# Tracing nanobody mutations against the ribonuclease P protein

The target was the protein component of ribonuclease P, the enzyme that trims the 5′ ends of precursor tRNAs. The site spanned several β-strands and their neighboring helices and loops, mixing hydrophobic side chains with lysines.

Target sequence: MKNFDKFSTNEEFSSVYKVGKKWHCEGVIIFYLNSYEKKIAVVASKKVGKAVVRNRSKRILRALFAKFERYLQDGKYIFVAKNEITELSFSRLEKNLKWGLKKLECFK

Starting nanobody: QVQLQESGGGLVQAGGSLRLSCAASGTLSNLIEMGWYRQAPGKEREFVAAIDSSGSTDYADSVKGRFTISRDNAKNTVYLQMNSLKPEDTAVYYCAVLLFGRDPSDAYYYWGQGTQVTVSS

Predicted structure:
Amino acid sequence: MKNFDKFSTNEEFSSVYKVGKKWHCEGVIIFYLNSYEKKIAVVASKKVGKAVVRNRSKRILRALFAKFERYLQDGKYIFVAKNEITELSFSRLEKNLKWGLKKLECFK
Amino acid sequence: QVQLQESGGGLVQAGGSLRLSCAASGTLSNLIEMGWYRQAPGKEREFVAAIDSSGSTDYADSVKGRFTISRDNAKNTVYLQMNSLKPEDTAVYYCAVLLFGRDPSDAYYYWGQGTQVTVSS
């Protein structure tokens, strides 16, 4: 069972986008808002491609989040897939996310 | 919908400066970020800088320390101050607005028409 819950409302998304910290890396944008809540969302830009490609990109980001989640601080996380994500290997995307999460000081 | 109008591009010598502006018209209620991307001939469009409504910023490594993004919230305008320009900065610069959709797991880019920046050596 995951330790993090889904976002429920557009207002929750908006609050993280408005005041959260952000990091742009190849293939993904990371947003983080410090909170006692533990929430995760994956988002895909329509430019990533057709629905099948976008859904695959979201699944990859969820899998990567699951690898990190027990080491992460509480808070609200949003991963936004960018169009170049389809050209990245899983290991490269994992490396990018780990670096970005480190730079955002998200590791316990 | 959102309409974006860039200005401030041009020709400049290496080491010089330019300031780009982008005015956004329309409602930005679903805003993820505003920012700048660039595309050089034969290359993919790449991220340059982004800013949110709180003033928090992010930059591509290639421009850190040389470019500064800022925003005038009252005018819904973003600026890119580009200092210490290099020939490698030559590109079409696009203002970008990223909004989340009615399904917030989807996001949409809106682009300006682009403004050419040419840095001569």

Nothing was measured in a lab: every structure and outcome here was computed. Residues are numbered sequentially along each chain, without an antibody numbering scheme. Each trial mutated the template, meaning the best design so far. The first template was the starting nanobody, which had no reliably predicted binding position.

## Trial 1: Glu33 to Met, Ser54 to Gln, Tyr108 to Trp

These mutations, one in each CDR loop, were computed to be unfavorable together. Neither template nor variant docked convincingly, so no contacts could explain the decline.

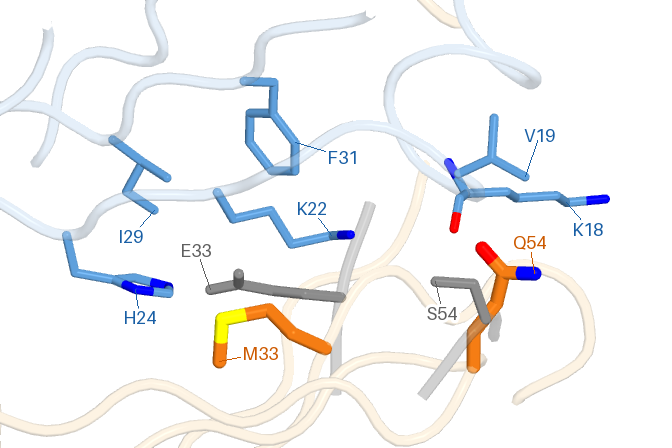
Glu33 to Met and Ser54 to Gln with target Lys18, Lys22, His24 and Phe31 (old side chains gray, new ones orange, target residues blue). The close-ups each come from a single predicted structure, whose polar contacts are dashed; the text follows the consensus of the predictions, so the two can differ.

## Trial 2: Ala50 to Gly

The modelled interface deteriorated. Glycine removed a methyl group and allowed more backbone freedom in CDR2, but with docking still uncertain, the cause was unclear.

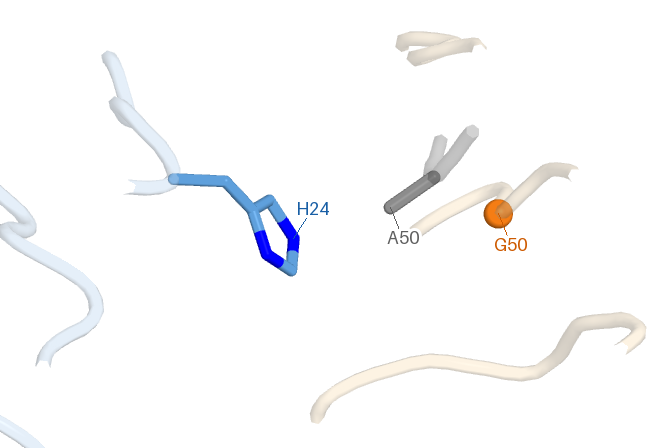
Ala50 to Gly with target His24.

## Trial 3: Ile51 to Arg, Ser105 to Ile, Tyr108 to Asp

The combination was computed to be unfavorable. It put a charge in each of CDR2 and CDR3 and added a hydrophobic side chain, without yielding a dependable pose to interpret.

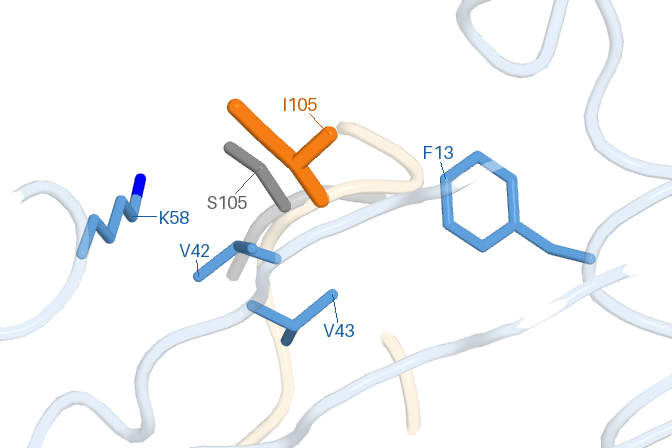
Ser105 to Ile with target Phe13, Val42, Val43 and Lys58.

## Trial 4: Ala107 to Val

The modelled interface improved greatly, and this variant became the template. The nanobody now had a defined pose, with Val107 in CDR3 resting against target Val43 and Ser45 and forming a backbone-to-backbone hydrogen bond with target Lys46. Valine's two extra methyl groups probably filled space that alanine could not, and its branched shape suits an extended backbone.

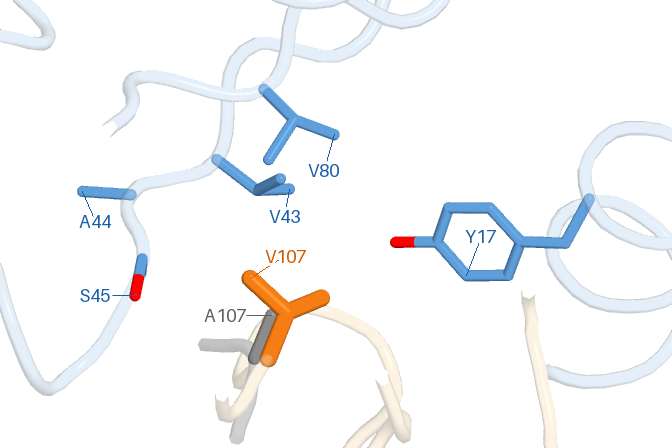
Ala107 to Val with target Tyr17, Val43, Ser45 and Val80.

## Trial 5: Val107 to His

This mutation was computed to be strongly unfavorable. The defined pose vanished, along with valine's packing and backbone hydrogen bond. A larger, polar ring was presumably a poor match beside target Val43.

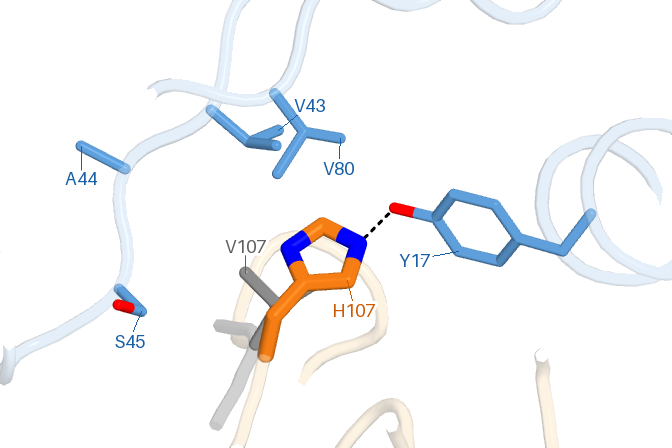
Val107 to His with target Tyr17, Val43, Ser45 and Val80.

## Trial 6: Ser54 to Asp, Leu98 to Ile, Asp106 to Glu

The modelled interface deteriorated sharply. In the template, Ser54 hydrogen-bonded to the backbone of target Lys18, Leu98 grazed target Ile29, and Asp106 made a salt bridge with target Lys46. The variant could not be placed reliably. Two of the swaps were chemically conservative, but none of the three could be singled out as the cause.

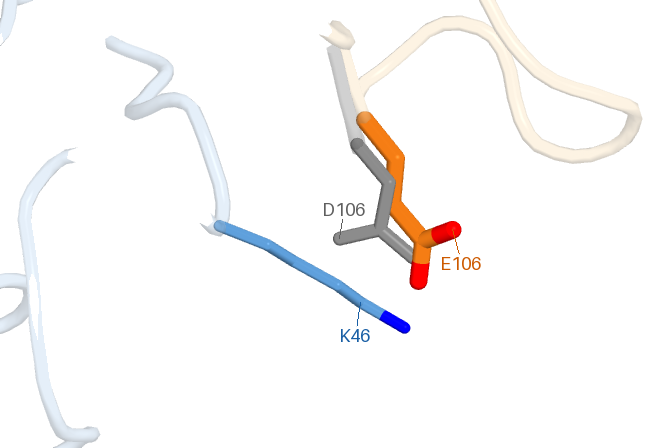
Asp106 to Glu with target Lys46.

## Trial 7: Tyr109 to Lys

The computed effect was very unfavorable. Tyr109 in CDR3 had only brushed target Ile29, Ser45, Lys47 and Lys82, yet docking became uncertain without it. A positive charge near two target lysines may have been repelled, or the ring may have supported the loop.

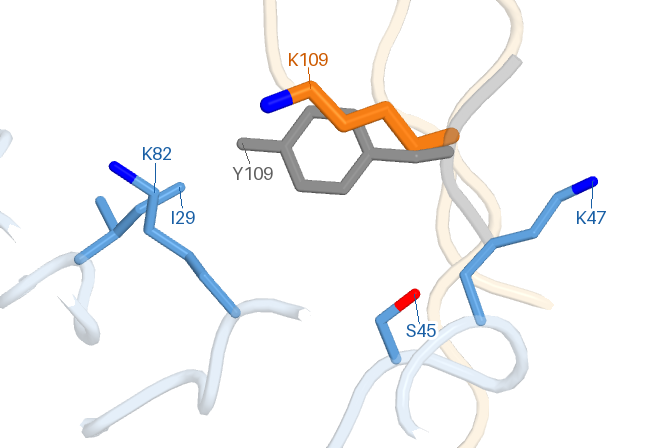
Tyr109 to Lys with target Ile29, Ser45, Lys47 and Lys82.

## Trial 8: Ser54 to Asn, Val107 to Asp, Tyr108 to His

Together these caused a large deterioration in the modelled interface. No clear pose remained to support Ser54's hydrogen bond, Val107's packing or Tyr108's contact with target Lys46. A carboxylate at position 107 was a plausible culprit, though it was not isolated here.

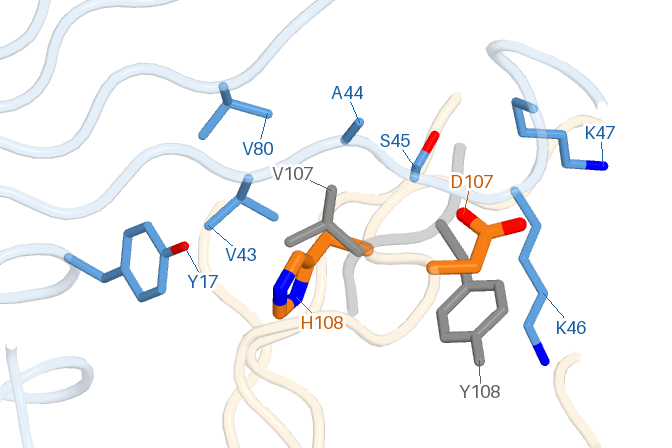
Val107 to Asp and Tyr108 to His with target Val43, Ser45, Lys46 and Lys47.

## Trial 9: Val107 to Glu

Glutamate was computed to be highly unfavorable. The pose that held valine against target Val43 and Ser45 was lost again. Taken with alanine and histidine, this suggested that the position needed a nonpolar side chain of moderate size.

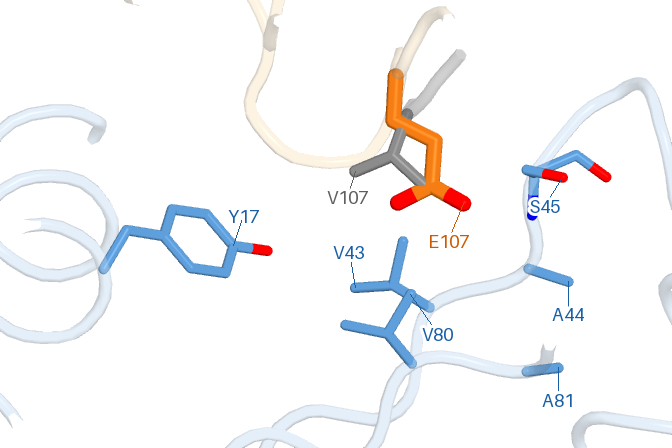
Val107 to Glu with target Tyr17, Val43, Ser45 and Val80.

## Trial 10: Leu98 to His

The modelled interface deteriorated severely, leaving no trustworthy pose. Leu98's faint contact with target Ile29 hardly explained so large an effect. The leucine may also have helped organize the base of CDR3.

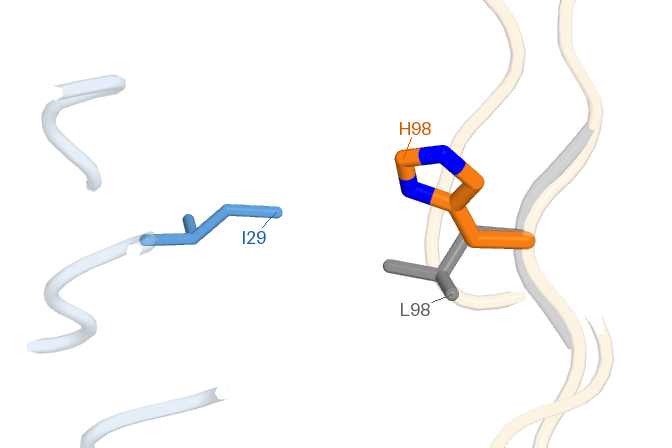
Leu98 to His with target Ile29, the variant laid onto the earlier design's pose.

## Trial 11: Asp58 to Asn

This CDR2 mutation was computed to be favorable and was carried forward. Asp58 had packed against target His24 and hydrogen-bonded to both its side chain and backbone, whereas Asn58 bonded to the backbone of target Lys22. The contacts alone did not explain the gain, though a neutral amide, which can both donate and accept hydrogen bonds, may have suited this strand better.

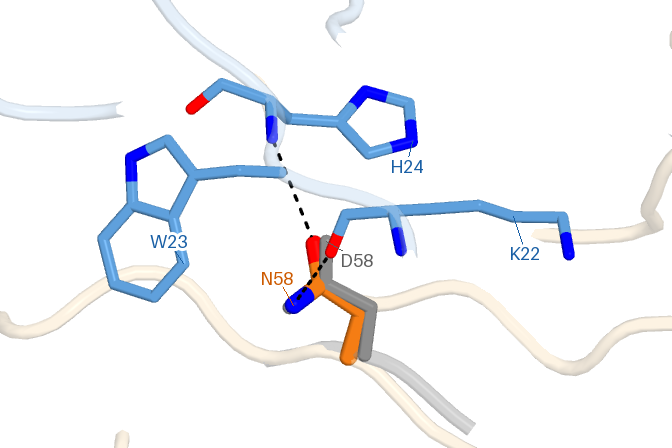
Asp58 to Asn with target Lys22, Trp23 and His24.

## Trial 12: Pro104 to Thr

The modelled interface deteriorated. Like proline, Thr104 in CDR3 lay against target Asn10 and Phe13 and made a backbone hydrogen bond to target Tyr17. It even added a hydrogen bond to Asn10, so the contacts offered no explanation. Losing proline's rigidity may have been costly in this template.

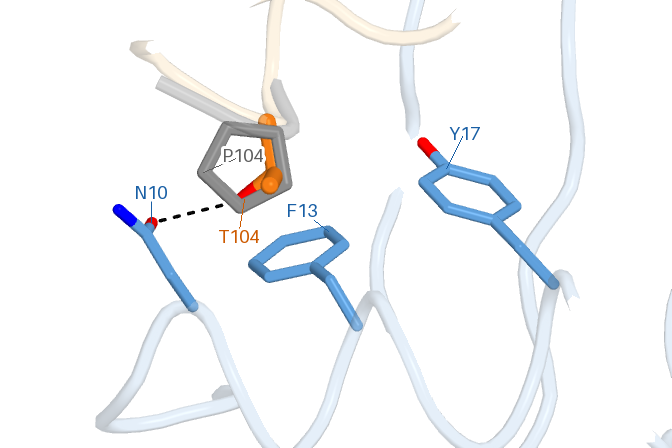
Pro104 to Thr with target Asn10, Phe13 and Tyr17.

## Trial 13: Glu33 to Asp, Thr57 to Asn, Pro104 to Thr

This set was computed to be favorable, and all three mutations entered the template. The shorter Asp33 kept the hydrogen bond to target His24, Asn57 lightly touched target Trp23 where threonine had no lasting contact, and Thr104 retained proline's contacts.

Elsewhere, the Ser29 backbone gained a hydrogen bond to target Lys18, Ile32 met target Lys22, and Ala50 met target His24. Asp52 stopped packing against target Lys22, and Val107 lost its contacts with target Ser45 and Lys46. Because Thr104 alone had been unfavorable, the gain probably depended on one or both companion mutations.

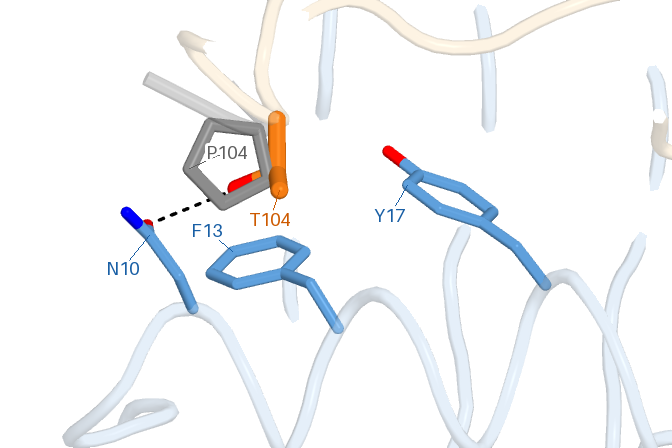
Pro104 to Thr with target Asn10, Phe13 and Tyr17.

## Trial 14: Phe100 to Met, Ser105 to Ile, Asp106 to Phe

The modelled interface improved, making this the new template. Met100 kept phenylalanine's contacts with target Ser14, Tyr17 and Lys18. Ser105 had only skimmed target Val43, Ala44 and Ser45, whereas Ile105 packed against target Asn10 and Phe13 and made a backbone hydrogen bond to target Tyr17, taking over Thr104's role. Phe106 covered target Val43, Ala44 and Ser45, where aspartate had by then only grazed Ser45.

Thr104 shifted to target Ser14 and hydrogen-bonded to the backbone of target Asn10, while the Asp103 backbone also bonded to Asn10. CDR3 appeared to have reseated itself with more hydrophobic surface against the target, although no single mutation could be credited.

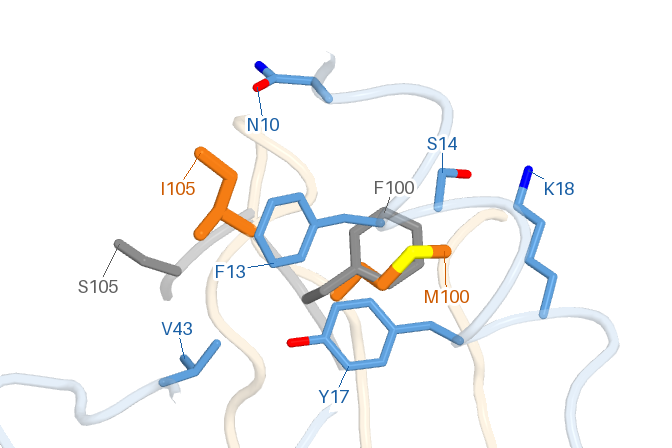
Phe100 to Met and Ser105 to Ile with target Asn10, Phe13, Ser14, Tyr17 and Lys18.

## Trial 15: Thr104 to Ser

The modelled interface was essentially unchanged, and the template kept threonine. Serine lost the hydrogen bond to the backbone of target Asn10 but packed against Asn10 and Ser14. Neither that bond nor threonine's methyl group seemed essential.

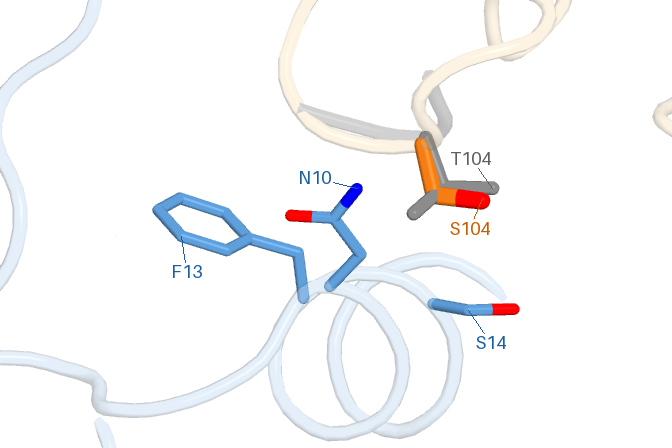
Thr104 to Ser with target Asn10, Phe13 and Ser14.

## Trial 16: Asn58 to Asp, Val107 to Ala, Tyr109 to Phe

The three were computed to be strongly unfavorable together. Asn58 had packed against target Trp23 and bonded to the backbone of target His24, while Asp58 only brushed target Lys22 and Trp23. Val107 had contacted target Tyr17 and Val80, but alanine reached only Tyr17.

Lacking a hydroxyl, Phe109 lost the hydrogen bond to target His24. It packed against target His24, Ile29 and Lys82 and made a backbone hydrogen bond to target Lys47, while nanobody Tyr37 gained a bond to His24. Reversing two earlier favorable mutations probably contributed, leaving phenylalanine's own effect unknown.

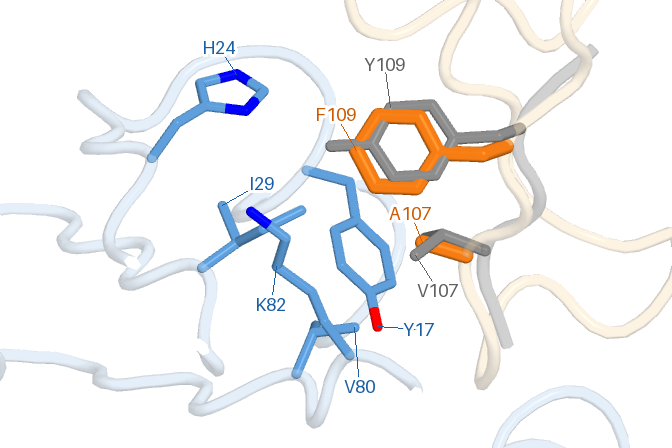
Tyr109 to Phe and Val107 to Ala with target Tyr17, His24, Ile29, Val80 and Lys82.

## The overall best design

The design from trial 14 was best, with a confidently predicted interface far improved over the start. It carried Asp33, Asn57, Asn58, Met100, Thr104, Ile105, Phe106 and Val107.

Final nanobody: QVQLQESGGGLVQAGGSLRLSCAASGTLSNLIDMGWYRQAPGKEREFVAAIDSSGSNNYADSVKGRFTISRDNAKNTVYLQMNSLKPEDTAVYYCAVLLMGRDTIFVYYYWGQGTQVTVSS

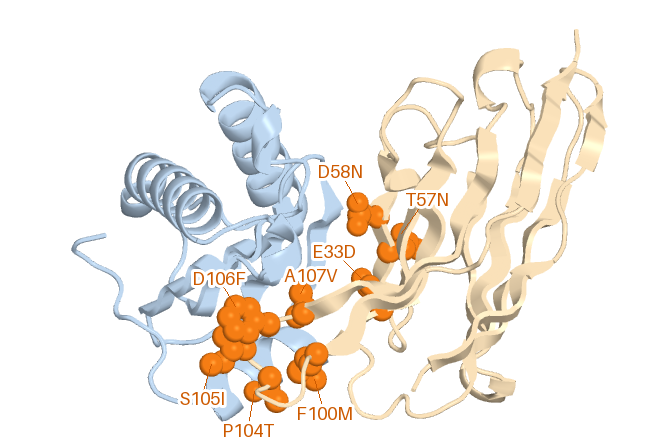
The final complex, with the target pale blue, the nanobody pale orange and side chains that differ from the start as orange spheres.

## What this target wants from a binder

The predictions favored a hydrophobic CDR3. The clearest preference was for compact, branched valine at 107, which ended up against target Tyr17 and Val80. Around it, Ile105 met target Phe13, Phe106 met target Val43 and Ala44, and Met100 lay along the helix bearing target Tyr17, though these three were favorable only as a tested group. Leu98 and Tyr109 covered target Ile29, and position 104 accepted either small hydroxyl side chain in the final setting.

At the target's Lys22 to His24 strand, the models favored polar partners: neutral Asn58 for the backbone, Asp33 and Tyr109 for His24, and Asp52 for a salt bridge to Lys22. Nanobody Ile32, Phe47 and Ala50 supplied the surrounding packing.

The predictions argued against small, polar or acidic residues at 107, histidine at 98, lysine at 109 and aspartate at 58. Two like-charge pairings remained untested and might be worth relieving: nanobody Glu44 near target Glu26 and Glu87, and nanobody Lys64 near target Lys103.